This site on a TPR repeat-containing protein from Fontibacillus poses a mixed chemical problem. Its helices display tyrosine, phenylalanine and tryptophan rings among many acidic side chains, so a binder has to cover greasy surface while leaving each carboxylate either in water or with a polar partner.

The target sequence is: MTREELIAQLDAWHEEDEFQQIVDEINLIPTSFIDDELAVHLGRALNNLGRYKEALKWFLKIDEEGRNNPLWHFRVGYAYYYLDQNEEAAQEFEIAHQMDPEDEDTLTFLEWSRNEAAAQPEDN

The starting binder is a 125-residue nanobody: QVQLVESGGGLVQTGGSLRLSCAASGRTDSIGLIGWFRQAPGKEREFVSSIEWKKGPTFYANSVKGRFTISRDNAKNTVYLQMNSLKAEDTAVYYCAAPKGFSSKYYDEDAYDYWGQGTQVTVSS

Backbone model:
Amino acid sequence: MTREELIAQLDAWHEEDEFQQIVDEINLIPTSFIDDELAVHLGRALNNLGRYKEALKWFLKIDEEGRNNPLWHFRVGYAYYYLDQNEEAAQEFEIAHQMDPEDEDTLTFLEWSRNEAAAQPEDN
Amino acid sequence: QVQLVESGGGLVQTGGSLRLSCAASGRTDSIGLIGWFRQAPGKEREFVSSIEWKKGPTFYANSVKGRFTISRDNAKNTVYLQMNSLKAEDTAVYYCAAPKGFSSKYYDEDAYDYWGQGTQVTVSS
Repeated sequence: MTREELIAQLDAWHEEDEFQQIVDEINLIPTSFIDDELAVHLGRALNNLGRYKEALKWFLKIDEEGRNNPLWHFRVGYAYYYLDQNEEAAQEFEIAHQMDPEDEDTLTFLEWSRNEAAAQPEDN
Repeated sequence: QVQLVESGGGLVQTGGSLRLSCAASGRTDSIGLIGWFRQAPGKEREFVSSIEWKKGPTFYANSVKGRFTISRDNAKNTVYLQMNSLKAEDTAVYYCAAPKGFSSKYYDEDAYDYWGQGTQVTVSS
């Protein structure tokens, strides 16, 4: 399977909500060969499966150039939000919102993260 | 692939209560939102209530605020709509629905991809 064919298959599985297939396929690749593009596919699938800590680990391996992307900040914020790390989530969604002000999903999660953070005791 | 099945509809008198259930199966780990919509005969389908699947922020149409409560049972992958103080205008087929992934447009039926078959609620005087 060529790299182009692999990416097309990963996209097709994403469109069909076959997130476990994405994880299984990428896990056939030795970890040292999982580049930033594959890490995005894997982390996104893990987020959709509710495996937020694992998703976060993969997103945080992505280099600074790859982090200069509103989607990276959104996906990291998404993982933080569902881990109940609401202050961290709000920080990431704020950056994503600044980079892409028209994205309504980012604005919604920013509002939710701020509301949850305001309701939490400050101790973690 | 998510399947949604409603239950709990029926006939009830004005002022009465019903509890609807929406049981989700299949790829439920990808669901971000469950919404309730209703359609009276000859009318367009309208938003009733929704709940964010995992952390549970809830939303209500103005016509049902204070009377309806949406909730989730984590152990059963089921969303409930508790309908109290029912009125004749609540008579409709009630549908549960879920978007593919997340949508901030919880009130908009066009944002929802998976739909149940519906359950009839009839409120008589």

All structures here are computer models, and every effect on binding is predicted from them rather than measured. Residues are numbered sequentially along each chain, not by an antibody scheme. Each mutant is made from the parent, meaning the best design so far.

At the start, the binder's CDR1 loop reaches target Asp17, CDR2 lies against target Tyr81, Tyr82 and Trp112, and CDR3 meets both Asp17 and the target helix running through Asp105 and Trp112.

As I read the prediction, Y114S is a non-event for binding. Binder Tyr114 in CDR3 only grazes target Asp17, and serine makes no lasting contact, so there seems to be little to lose. The parent stays.

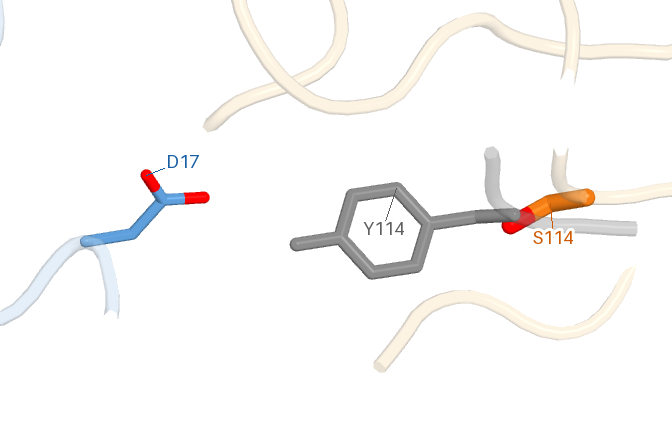
Y114S near target Asp17, with the old side chain in gray, the new one in orange and the target in blue. Only one of the repeated predictions is pictured each time, with dashes for its possible hydrogen bonds; a bond that most other predictions lack is treated as absent in the text.

Against the parent, E52Y/F102V is predicted to leave binding about unchanged. In CDR2, Tyr52 keeps the glutamate's packing against target Trp112 but loses its hydrogen bond and packing with Tyr82. In CDR3, Phe102 lies against target Asp105, Phe109 and Trp112, whereas the smaller valine meets Tyr78 and Phe109. New packing may offset the losses, and neither mutation is kept.

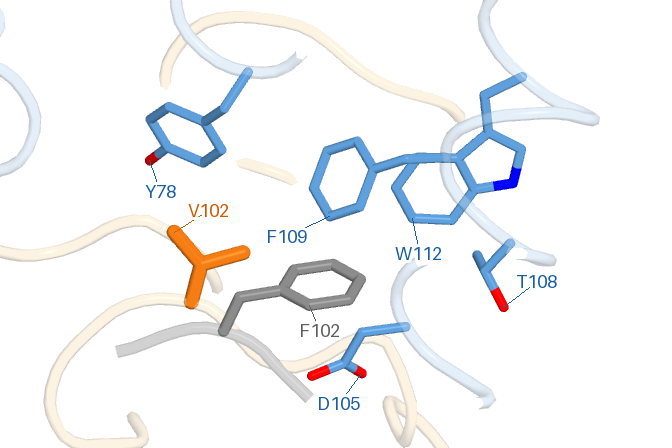
F102V among target Tyr78, Asp105, Phe109 and Trp112.

The computed outcome for E52W/K54H/K55R, compared with the parent, is a loss. These CDR2 positions normally supply a polar network: Glu52 hydrogen-bonds to target Tyr82, Lys54 to target Tyr52, and Lys55 to target Asn86 and the Tyr81 backbone, while also forming a salt bridge with Asp84. The mutant cannot be placed reliably, so disruption of that network is only a likely explanation.

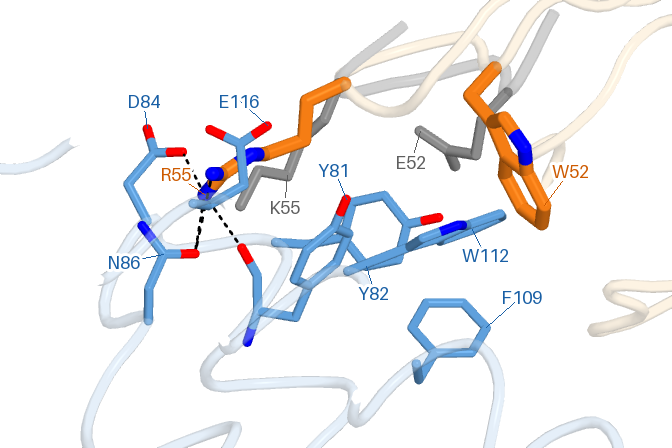
K55R and E52W near target Tyr81, Tyr82, Asp84 and Trp112.

I read D29F/F59R as a predicted gain for binding. In CDR1, Asp29 only brushes target Asn48 and Leu49, while phenylalanine settles against Leu49. In CDR2, position 59 trades packing against target Trp112 for a salt bridge with Glu111. Binder Ser104 also loses its packing with target Thr108. Both mutations make the binder more positive, which plausibly suits an acidic site, and the pair goes forward with the credit undivided.

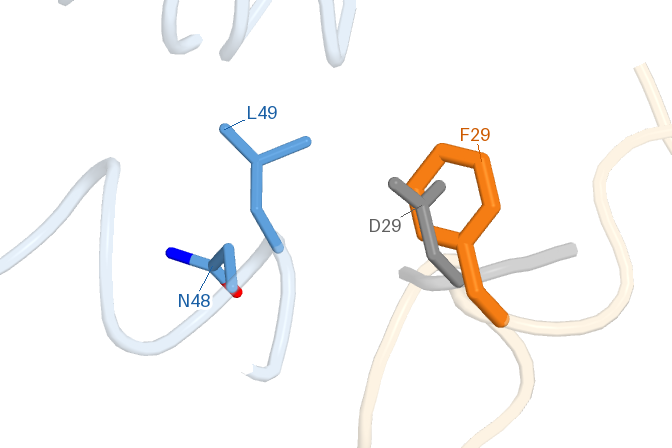
D29F beside target Asn48 and Leu49.

Relative to this new parent, S103G/Y114R is predicted to make a poorer binder. Both CDR3 residues are marginal in the parent, Ser103 skimming target Asp105 and Tyr114 target Asp17. Glycine may loosen the loop, but there is no trustworthy model of the complex to check this against.

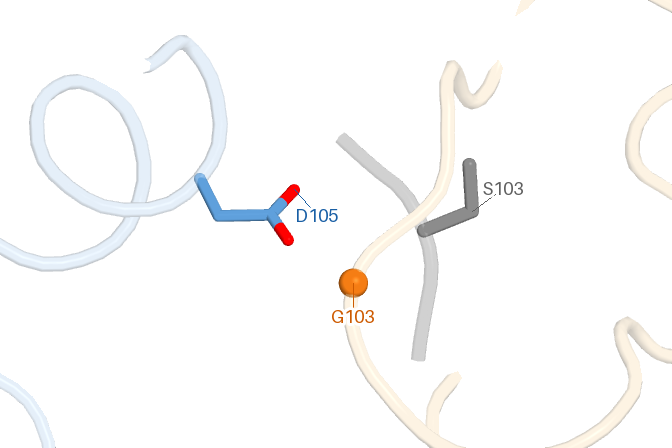
S103G, overlaid on the parent's pose, near target Asp105.

For K100R/D113T, the modelled outcome is a gain. In CDR3, Lys100 simply rests against target Asp17, whereas arginine forms a salt bridge with it and hydrogen-bonds to the Glu15 backbone. Its broad guanidinium group can serve several acceptors at once. Binder position 113 makes no stable contact either way, although shedding its negative charge could also help. Both mutations are kept.

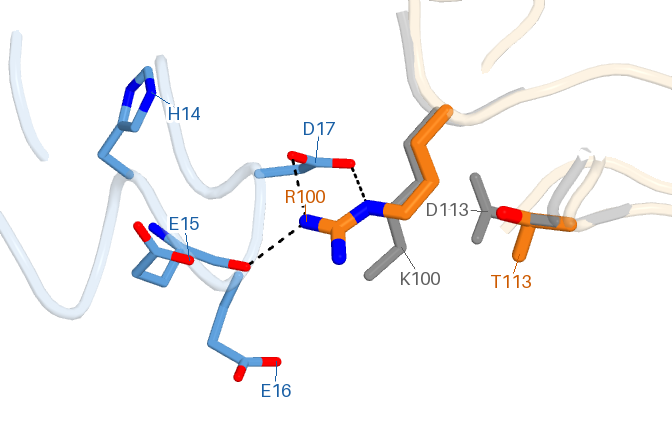
K100R and D113T with target His14, Glu15, Glu16 and Asp17.

By my reading of the prediction, K55W/R59N/R100D is a large loss for binding. It removes the CDR2 and CDR3 partners of target Asp84, Glu111 and Asp17, and puts an acid where Arg100 faces one. No dependable pose emerges, but lost charge pairing is a reasonable inference.

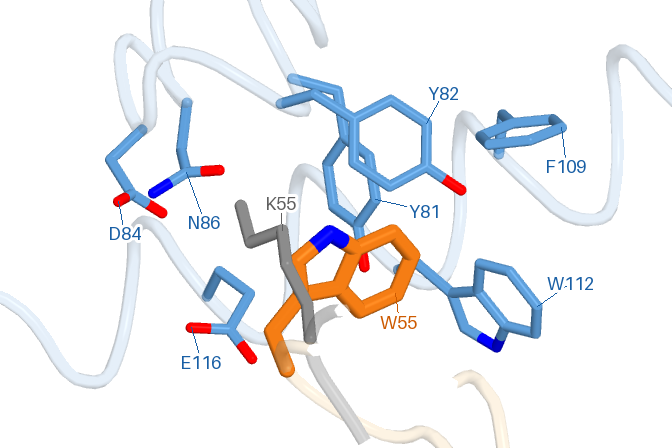
K55W, overlaid on the parent's pose, near target Tyr81, Tyr82, Asp84 and Asn86.

Against the parent, P99I is predicted to give a better binder. Neither proline nor isoleucine at this CDR3 position holds a contact with the target. Elsewhere, binder Arg100 gains packing against target Asp17, and binder Phe29 leaves target Leu49. The contacts do not clearly explain the gain, though replacing a rigid proline may let the loop settle differently. Ile99 joins the parent.

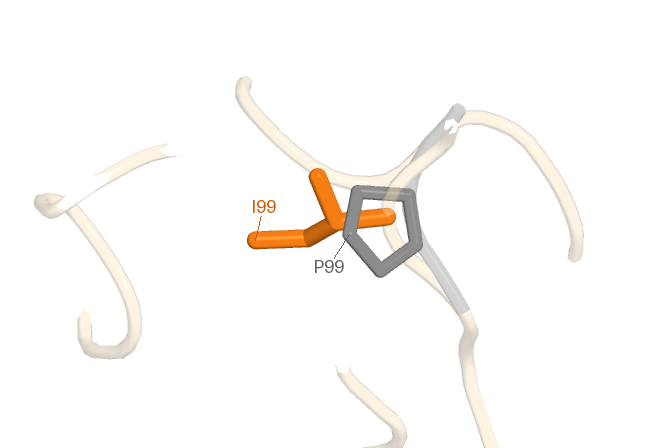
P99I, with no target residue near enough to draw.

With the parent as reference, the computed result for S103L/E109P is a loss. In CDR3, Leu103 improves on serine's glancing contact with a backbone hydrogen bond to target Asp105 and packing against Phe109 and Trp112. However, neighbouring binder Phe102 loses target Thr108, Phe109 and Trp112, suggesting that the two side chains compete for one patch. Binder Phe29 regains target Leu49. Binder position 109 stays out of contact, though proline there could strain the loop. The pair is dropped.

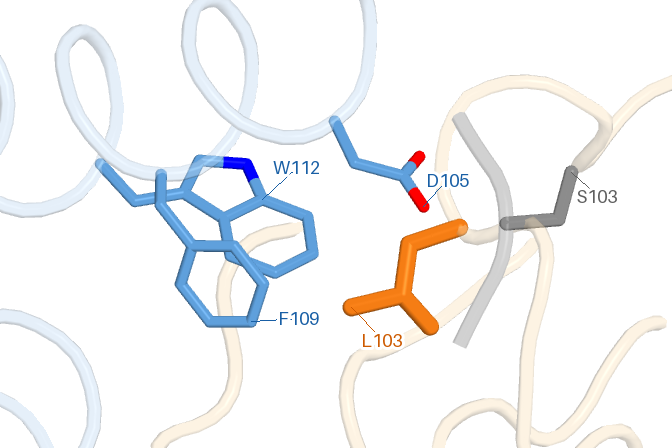
S103L with target Asp105, Phe109 and Trp112.

I see R27K/K105S as a large predicted loss. Arg27 in CDR1 hydrogen-bonds to the backbone of target Glu16 and Asp17 and pairs with Glu18, while lysine retains only the salt bridge. In CDR3, Ser105 gives up lysine's faint contact with target Glu104. The interface also shifts: binder Phe102 leaves target Thr108 and Trp112 for Tyr78, and binder Leu33 meets Trp112. Charge alone may be insufficient at position 27, but that mutation is not tested alone.

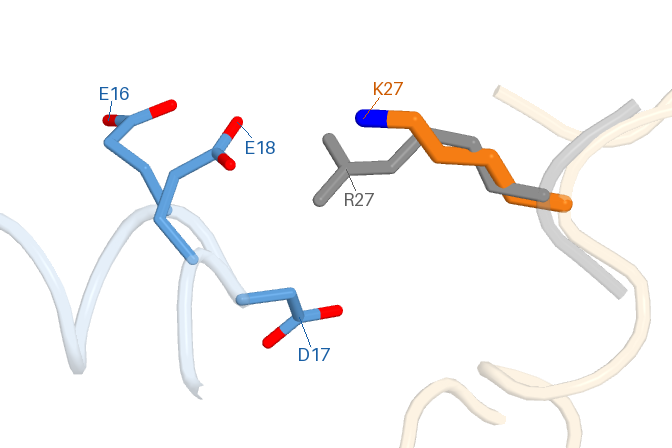
R27K beside target Glu16, Asp17 and Glu18.

Set against the parent, K55N/F102K is expected to make a far poorer binder. Asparagine cannot reproduce the salt bridge from Lys55 to target Asp84, and Lys102 puts a charge in place of the ring covering target Phe109 and Trp112. Either could be costly, but the mutant's placement is too uncertain to tell.

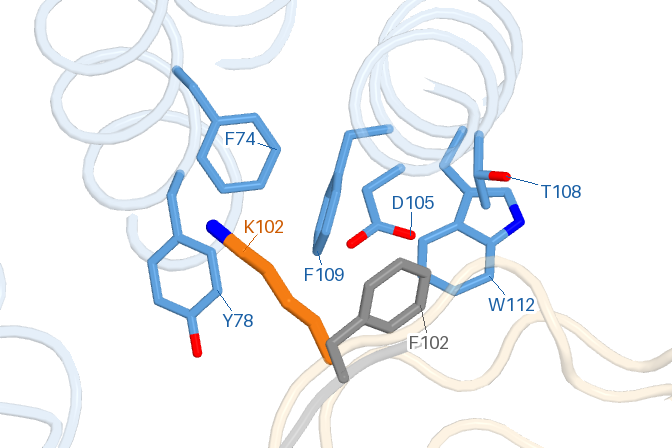
F102K, overlaid on the parent's pose, near target Tyr78, Asp105, Phe109 and Trp112.

The predicted outcome for P57K/S103A is a large loss. Pro57 in CDR2 sits against target Trp112, while Ser103 hardly reaches target Asp105. Proline may provide both nonpolar contact and loop shape, although without a credible mutant structure this remains conjecture.

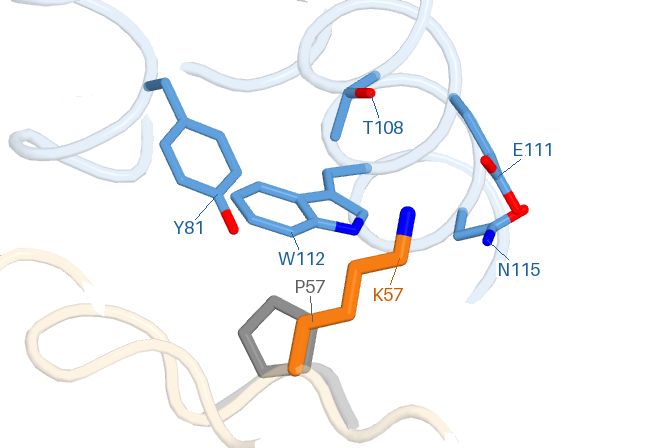
P57K, overlaid on the parent's pose, near target Tyr81, Glu111 and Trp112.

As I interpret the models, R27G/F102W is a large loss for binding. Trp102 keeps the phenylalanine's packing partners and adds a hydrogen bond to target Asp105, but Gly27 gives up all of arginine's contacts with target Glu16, Asp17 and Glu18. That makes the missing arginine the likelier cause.

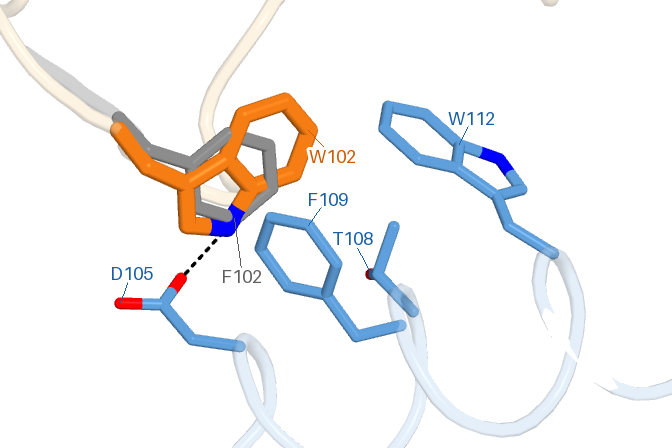
F102W with target Asp105, Thr108, Phe109 and Trp112.

Compared with the parent, F29D/S30D/F102I is predicted to bind far more weakly. In the parent, Phe29 now lies against target Phe19, Ser30 grazes target Asp17, and Phe102 covers the patch around target Phe109. New acids in CDR1 may be repelled, and isoleucine may fit that patch less well, but no reliable pose separates these ideas.

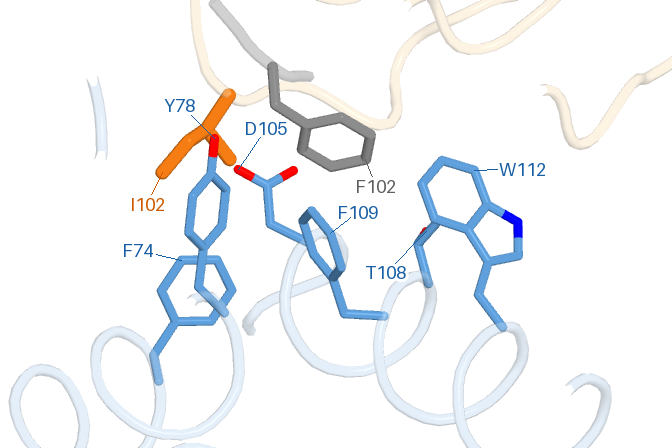
F102I, overlaid on the parent's pose, near target Tyr78, Asp105, Phe109 and Trp112.

For R100K/F102H/S103L, the computed outcome is a gain over the parent. Lys100 keeps the salt bridge to target Asp17 but loses the hydrogen bond to the Glu15 backbone. His102 gives up phenylalanine's packing and hydrogen-bonds to target Asp105. Leu103 takes over target Phe109 and Trp112, and its backbone also bonds to Asp105. The same leucine features in the weaker S103L/E109P mutant, so it may work better beside a polar neighbour that leaves the patch free, though the other differences could matter too. All three mutations are carried forward.

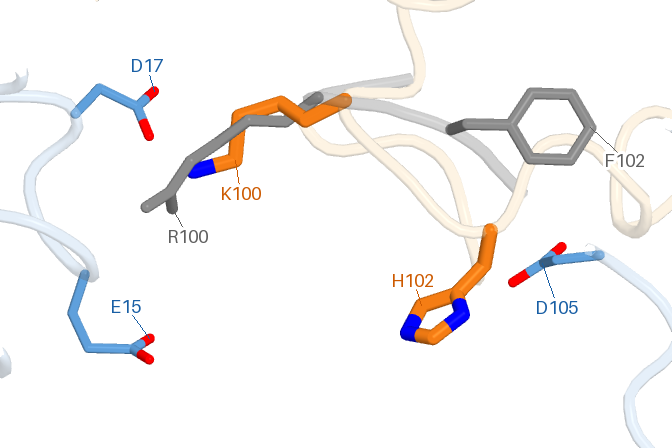
F102H and R100K near target Glu15, Asp17 and Asp105, with the old binder overlaid on the new pose.

I take S104Q to be a large predicted loss. Ser104 in CDR3 hydrogen-bonds to target Asp105 through both backbone and side chain. The longer glutamine bonds to target Glu104 instead, and binder His102 also loses its bond to Asp105. As a lone mutation, this is good evidence that the short hydroxyl suits the geometry here. Serine stays.

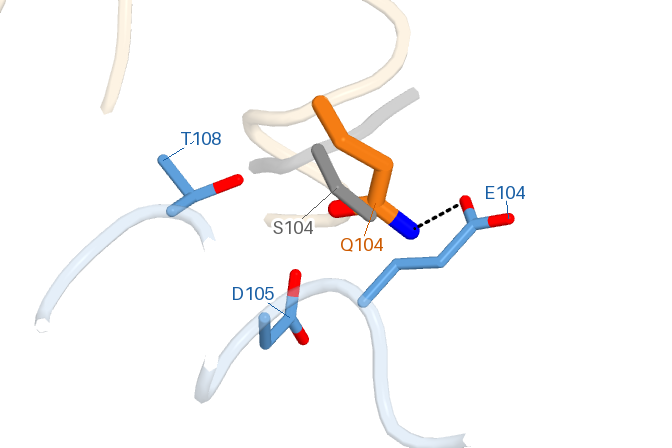
S104Q with target Glu104, Asp105 and Thr108.

The best design overall is D29F/F59R/P99I/F102H/S103L/D113T, with position 100 back at lysine. It is predicted to bind far better than the start, and its modelled interface carries moderate confidence.

Its sequence is: QVQLVESGGGLVQTGGSLRLSCAASGRTFSIGLIGWFRQAPGKEREFVSSIEWKKGPTRYANSVKGRFTISRDNAKNTVYLQMNSLKAEDTAVYYCAAIKGHLSKYYDEDAYTYWGQGTQVTVSS

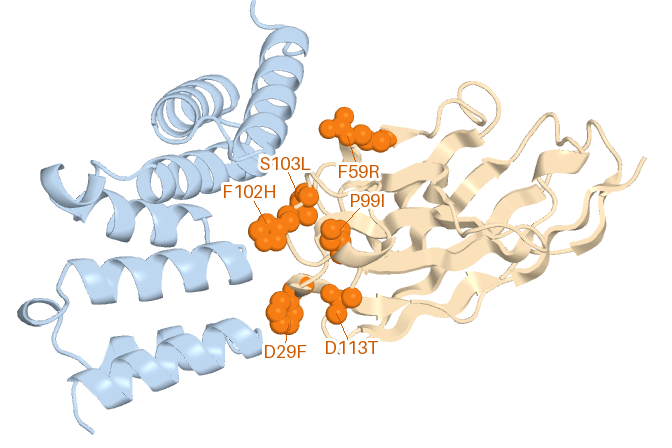
The final complex, with the target in pale blue, the binder in pale orange and side chains changed from the start as orange spheres.

The predictions favor a binder that answers the target's acids with positive side chains: Arg27 at target Glu18 and the adjoining backbone, Lys55 at Asp84, Arg59 at Glu111, and lysine or arginine at position 100 facing Asp17. They favor nonpolar cover for the target's rings, with binder Phe29 on Phe19, Pro57 on Trp112, and Leu103 on Phe109 and Trp112. Target Asp105 is best served by hydrogen bonds from binder His102, the Leu103 backbone and the small Ser104, while isoleucine is preferred to proline at binder position 99 despite making no direct contact.

The predictions argue against lengthening Ser104 to glutamine. Less certainly, because these mutations come in groups, they also disfavor replacing Arg27, Lys55 or Pro57, adding acids opposite target Asp17, and crowding bulky nonpolar side chains into both binder positions 102 and 103.